How does a small protein grip a helical surface on which greasy side chains lie among amides and charges? It has to cover the hydrophobic groups without crowding them, and offer partners to any polar groups it takes out of water. That is the problem posed by this site on a phage gp6-like head-tail connector protein, approached here with a 65-residue minibinder.

Target sequence: MIVPLADLKVHLRVDHDAEDWLITNIGLAAELRVRNWIGRPIYAAAEDLPPATDPRYNRYQMVADEAIIVAIMQLADRMYQQRSGEGDSQGDAVPPRTVRDLLSGYRVFFPAPEAGEGW

Starting binder: SLMRRFRRVARANGQLPEFRRLVRAEDPLAFIEAADAIGIDPFDAALVFSAAVQSPEDRRELLAN

Every structure described, and every gain, loss or tie, is computed rather than measured.

Trial 1. Binder P42, in helix 4, rests against target A29 and L32. What does P42R do to the starting design?

Prediction: The variant comes out far behind, and it cannot be placed reliably on the target. A long, charged arginine probably fits poorly where a compact proline meets two nonpolar side chains. P42 stays.

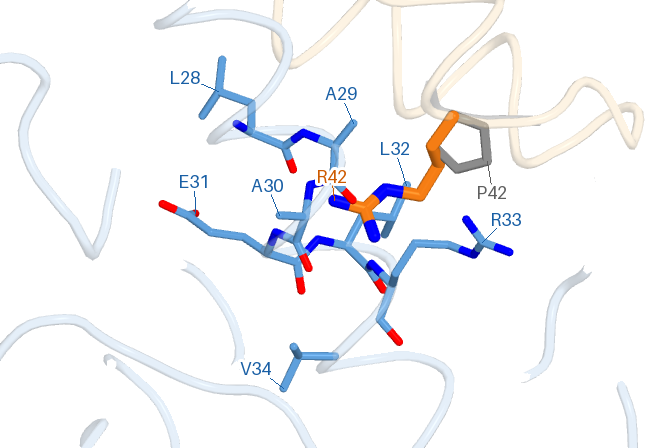
P42R overlaid on the earlier pose, with the old side chain gray, the new one orange and target residues, including A29, L32 and R33, blue. These views use one predicted model apiece and draw its polar contacts as dashes; the text follows the consensus of the predictions, so the two can differ.

Trial 2. Binder I32, in helix 3, touches target N25, while F43, in helix 4, reaches target A29, A30, R33, L75 and M79. How does I32V+F43I fare?

Prediction: It falls far behind the start, with no dependable binding arrangement. Both replacements are hydrophobic but smaller, so lost packing is plausible, although this trial cannot separate their effects.

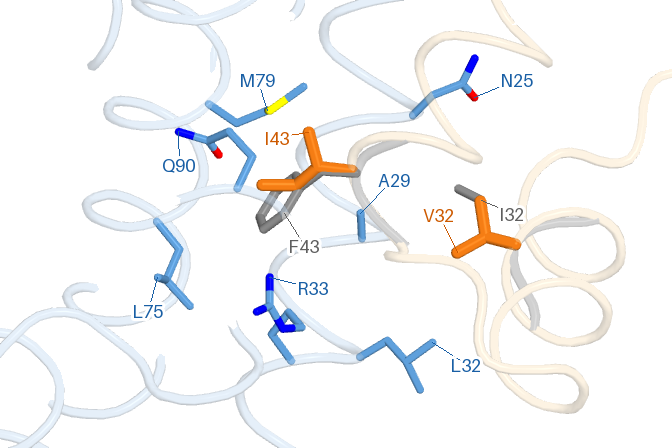
I32V+F43I overlaid on the earlier pose, near target N25, A29, R33, L75 and M79.

Trial 3. What happens with I32V alone, which shortens the binder side chain lying against target N25?

Prediction: This also comes out far behind, and its placement is uncertain. Removing one methylene group is enough, which suggests that isoleucine fills its space closely. The effect of F43I by itself remains unknown.

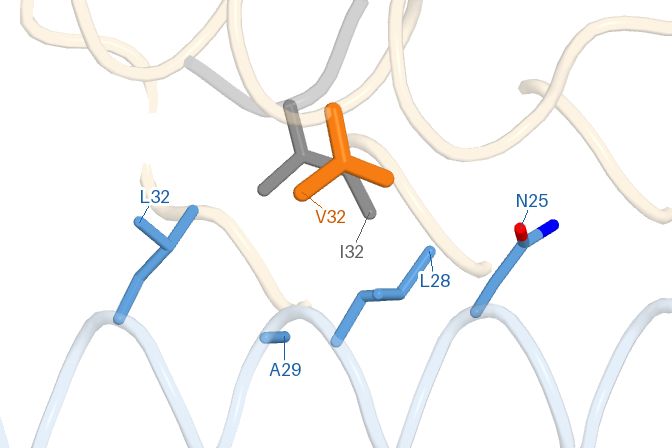
I32V beside target N25, L28, A29 and L32.

Trial 4. Binder S50, in helix 4, touches target L22 and hydrogen-bonds to N25. Where does S50T land?

Prediction: Far ahead of the start, and it becomes the best design so far. T50 keeps both interactions and also meets target W21, although binder Q54 loses its hydrogen bond to the backbone of target A18. Threonine seems to suit this mixed patch, offering a hydroxyl to the amide and an extra methyl group to its hydrophobic neighbors.

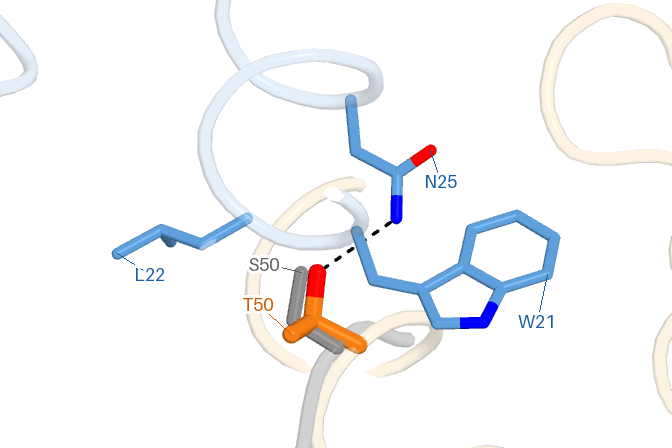
S50T with target W21, L22 and N25.

Trial 5. Binder T50 now lies against target W21 and L22 and hydrogen-bonds to N25. What follows from T50F?

Prediction: The design drops far behind and has no trustworthy pose. Phenylalanine cannot supply the hydrogen bond, and its ring is probably too large for the space. T50 is kept.

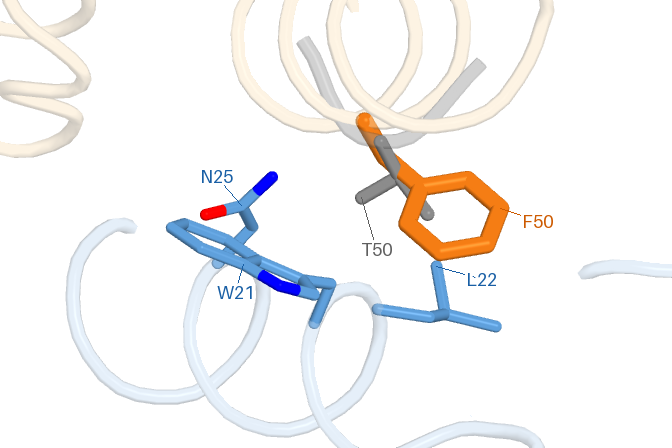
T50F with target W21, L22 and N25.

Trial 6. In helix 3, binder D36 contacts target L32 and hydrogen-bonds to target N36. How does D36W compare with the best design so far?

Prediction: It comes out behind, so D36 remains. The tryptophan spreads over target L32, R33 and N36, and binder I32 gains contact with target L32, but the hydrogen bond disappears. Broader contact apparently fails to repay the loss of a well-matched polar partner.

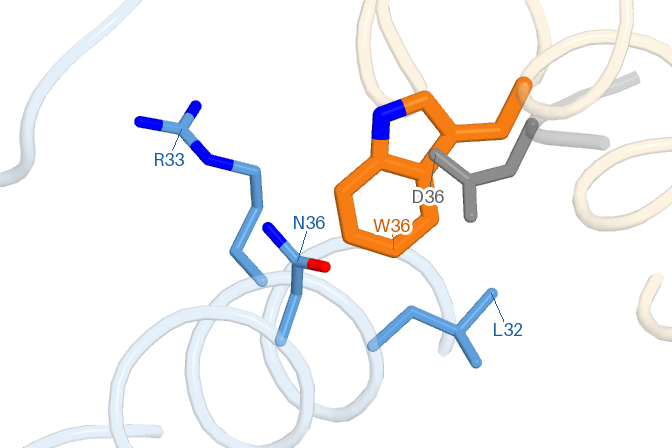
D36W next to target L32, R33 and N36.

Trial 7. Binder E26, in a loop, touches target W21, and P28, in helix 3, touches both W21 and L28. What is the effect of E26F+P28V?

Prediction: The pair finishes far behind, with no clear placement. The rigid proline may help shape the approach to W21, or the new aromatic ring may crowd it, but neither change is isolated.

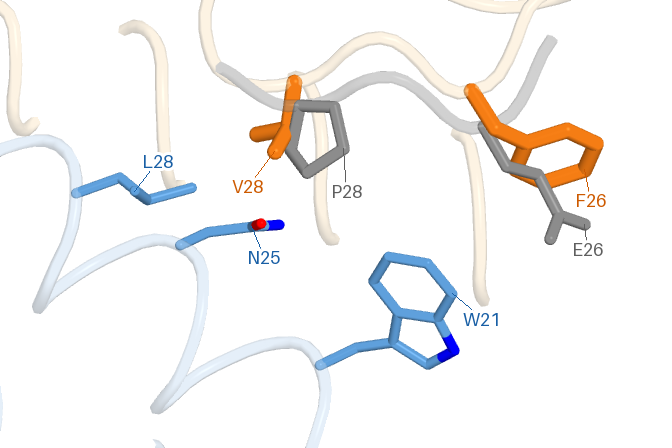
E26F+P28V near target W21, N25 and L28.

Trial 8. In the best design so far, binder F43 contacts target M79, and Q54, farther along helix 4, contacts target W21. How does F43Q+Q54F do?

Prediction: It trails by a wide margin and yields no reliable pose. An amide may be a poor partner for methionine, or a ring at position 54 may not fit beside W21. Both changes are discarded.

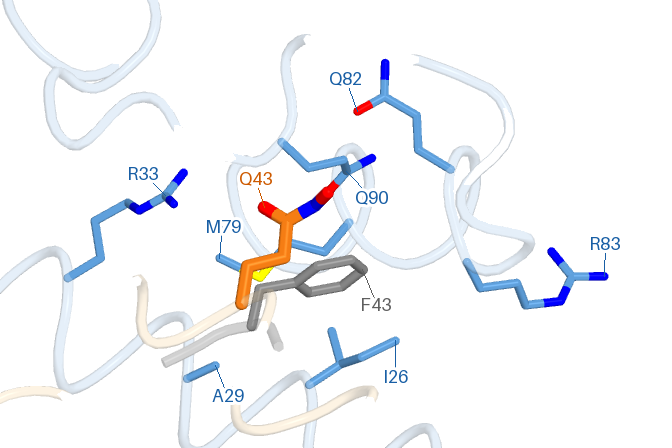
F43Q among target I26, A29, M79, Q82 and R83.

Trial 9. Binder L29, in helix 3, leans on target L28, while T50 meets target W21 and L22 and hydrogen-bonds to N25. What comes of L29S+T50Y?

Prediction: This variant ends up far behind. S29 still touches L28, and Y50 still touches W21 and L22, but the hydrogen bond to N25 is gone and binder Q54 loses contact with W21. Together with T50F, this suggests that position 50 takes large rings poorly, though L29S may contribute.

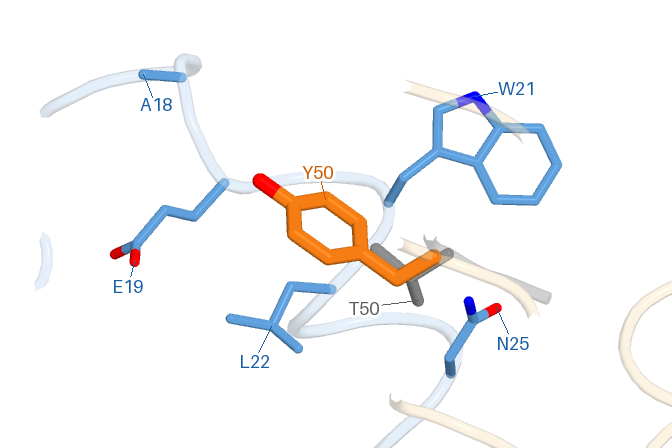
T50Y with target A18, E19, W21, L22 and N25.

Trial 10. Binder P28 sits against target W21 and L28, while E33, also in helix 3, only grazes target L32. Where does P28V+E33L come out?

Prediction: Far behind, without a convincing binding arrangement. Both variants containing P28V fare badly, which casts suspicion on losing the proline, but each carries a second change that could be responsible.

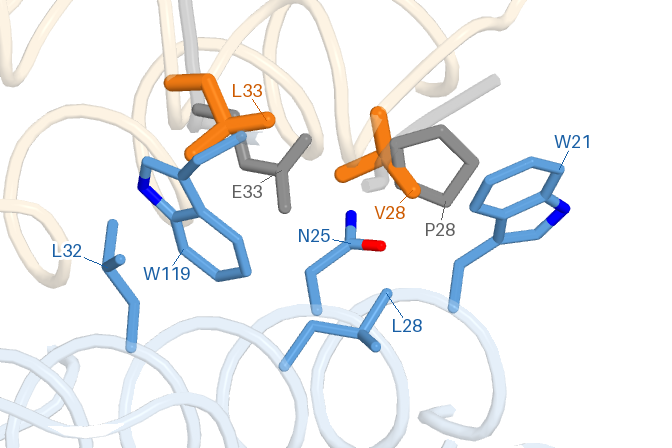
P28V+E33L near target W21, N25, L28 and L32.

Trial 11. What does E33N do, at the binder position that grazes target L32?

Prediction: It comes out about level with the best design so far and is not adopted. Asparagine makes the same faint contact, so neither the charge nor the length of glutamate appears to matter much here.

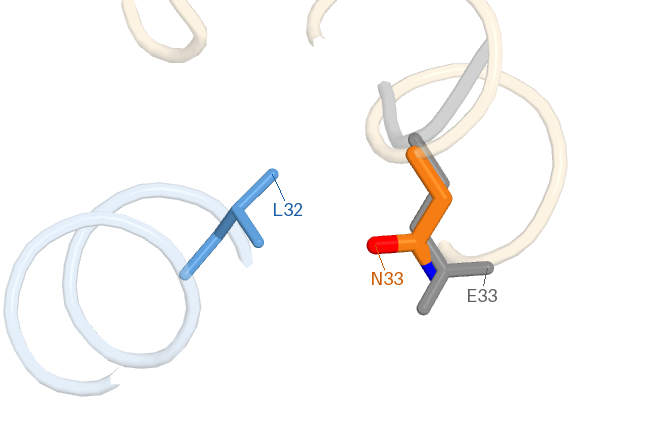
E33N beside target L32.

Trial 12. Binder F43 touches target M79, and binder Q54 touches target W21. How does F43L+Q54E fare?

Prediction: The pair comes out ahead, and both changes join T50 in the best design so far. L43 keeps M79 and also reaches target I26, while E54 stays against W21. Leucine may fit this hydrophobic patch more comfortably, but the gain could belong to either change or to both.

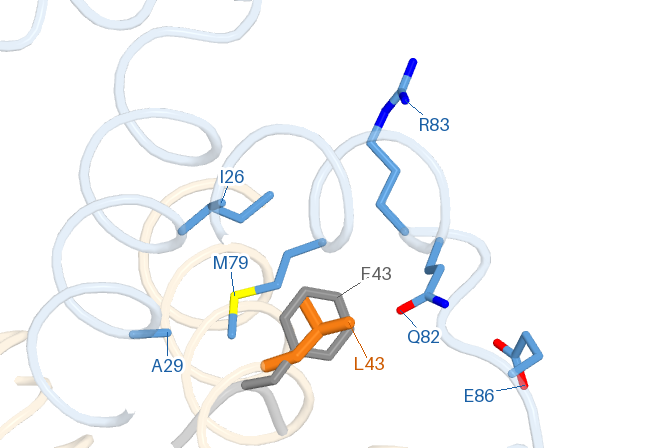
F43L among target I26, A29, M79, Q82 and R83.

Trial 13. Binder I32 still rests on target N25. What is the result of I32F?

Prediction: The variant lands far behind. F32 touches target L28 as well as N25, but binder E26 and V53 both lose contact with target W21. The ring may pry the interface out of alignment. Since the smaller valine also falls behind, this position appears sensitive to size in both directions.

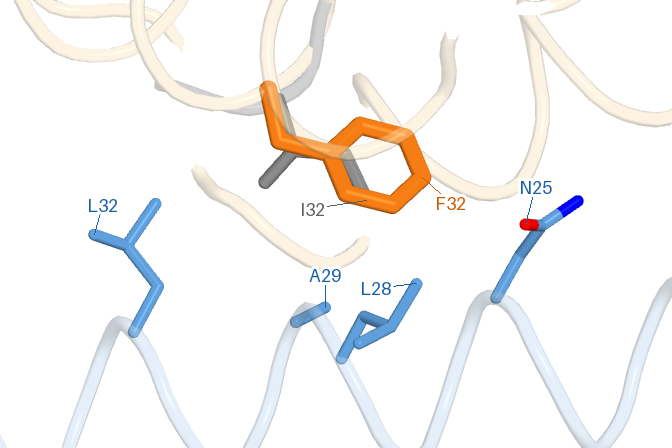
I32F beside target N25, L28, A29 and L32.

Trial 14. Binder R5, in helix 1, brushes target G87, and A46, in helix 4, sits against target N25. What happens with R5H+A46G?

Prediction: It comes out behind. H5 has no persistent target contact and G46 hardly reaches N25, although binder F49 now touches that residue. Glycine removes a methyl group and tends to loosen helices, which could explain the loss, but R5H cannot be ruled out.

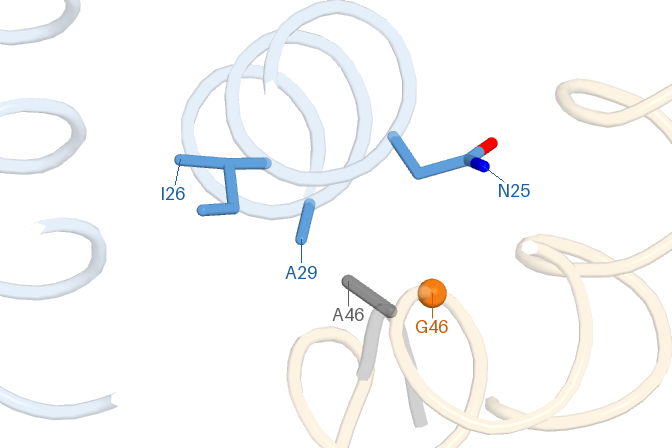
A46G with target N25, I26 and A29.

Trial 15. Binder E33 makes only light contact with target L32, as does L47, in helix 4, with target L22 and R83. How does E33V+L47D compare?

Prediction: It falls far behind, and its position on the target is unresolved. Such faint contacts do not explain so large a loss. One possibility is that aspartate brings a charge too close to hydrophobic surface.

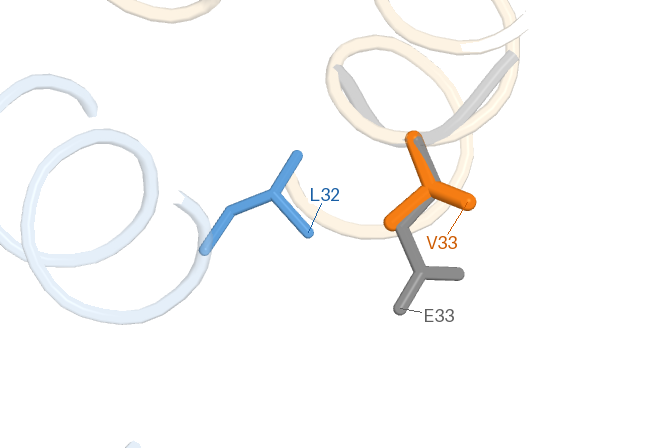
E33V overlaid on the earlier pose, beside target L32.

Trial 16. Binder A46 lies against target N25, and its neighbor L47 skims target L22 and R83. What does A46V+L47F do?

Prediction: This pair also comes out far behind, with no dependable pose. Enlarging two adjacent side chains may hold helix 4 away from the target, though their separate effects are unknown. A46 and L47 stay.

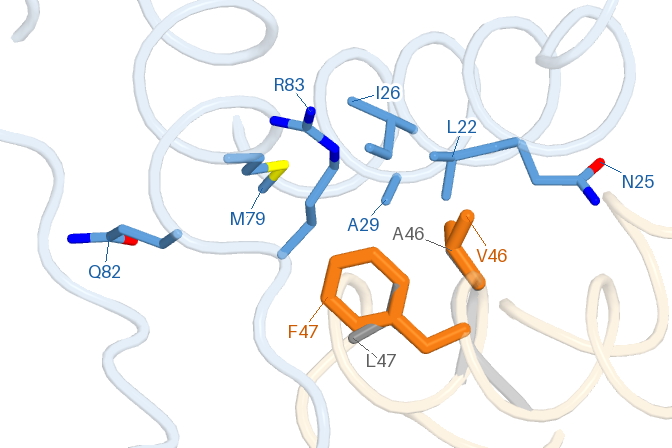
A46V+L47F overlaid on the earlier pose, near target L22, N25, I26, M79 and R83.

Trial 17. Binder L29 contacts target L28. Where does L29R land?

Prediction: It moves ahead and is carried into the best design so far. R29 keeps the contact with L28 and adds a salt bridge to target E31. The arginine's hydrocarbon stem probably stands in for leucine while its charged tip reaches the carboxylate.

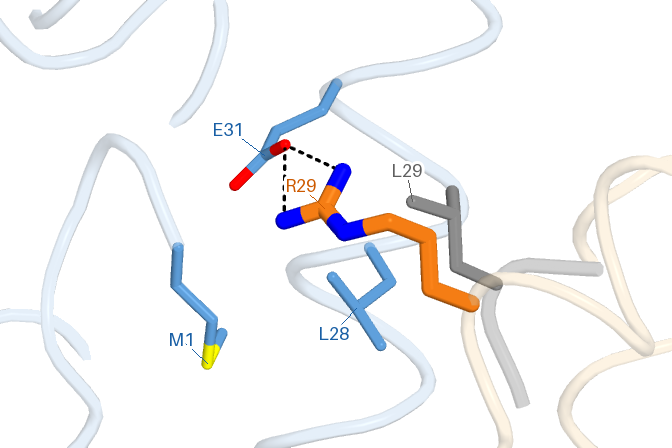
L29R with target M1, L28 and E31.

Trial 18. Binder R29 now touches target L28 and pairs with target E31. What is the effect of R29I?

Prediction: The change puts the design behind, so R29 stays. I29 still meets L28, and binder L43 picks up contact with target I26, but the salt bridge is lost, as is the contact between binder I32 and target N25. This supports the inference that position 29 benefits from a positive charge as well as packing.

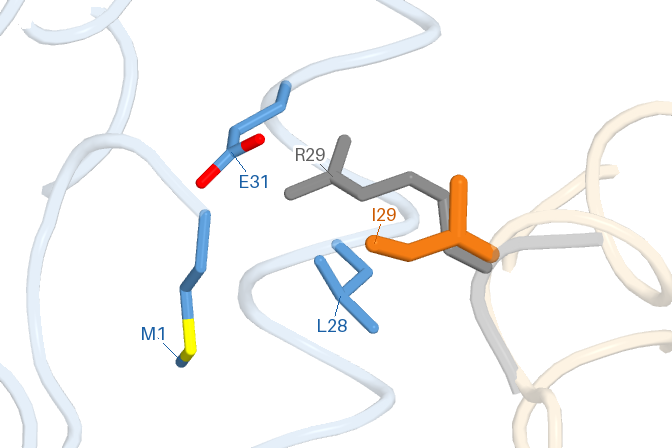
R29I with target M1, L28 and E31.

The overall best design is L29R+F43L+S50T+Q54E. It comes out far ahead of the start in the prediction, and its interface is modelled with confidence.

Final binder: SLMRRFRRVARANGQLPEFRRLVRAEDPRAFIEAADAIGIDPLDAALVFTAAVESPEDRRELLAN

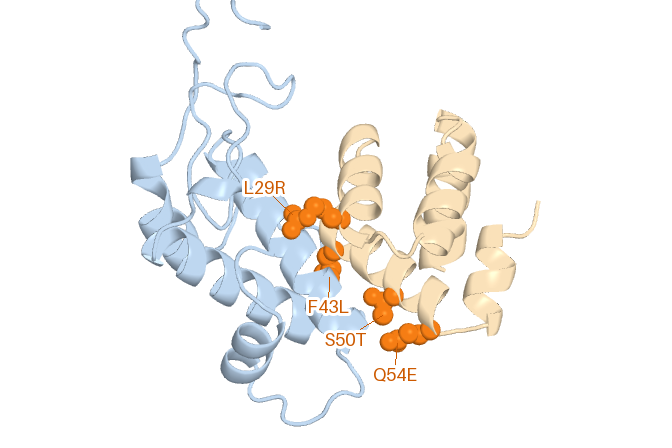
The whole final complex, with the target pale blue, the binder pale orange and the side chains changed by L29R+F43L+S50T+Q54E as orange spheres.

What does this target want from a binder? The predictions favor closely fitted side chains on helices 3 and 4, with partners for the target's polar groups. The clearest preferences are threonine at binder position 50, which covers target W21 and L22 while hydrogen-bonding to N25, and arginine at 29, which spans target L28 and E31. Isoleucine is favored at 32, against target N25, and aspartate over tryptophan at 36, opposite target N36. Leucine at 43, against target M79, and glutamate at 54 are favored as a pair.

In the final model, binder E26, P28, F49, V53 and E54 also surround target W21. Compact binder residues fill other spots, with P42 against target A29 and L32 and A46 against N25. Binder L47 meets target R83, and binder D41 forms a salt bridge with target R33. The roles of D41, F49 and V53 rest on the structure alone, since no trial changes them.

The predictions argue against aromatic rings at binder positions 32 and 50, valine at 32 and arginine at 42. Replacing P28, A46 or L47 also looks risky, although that evidence comes only from paired changes. Touching more of the target is no guarantee of a predicted gain when it costs a hydrogen bond or the contacts around W21.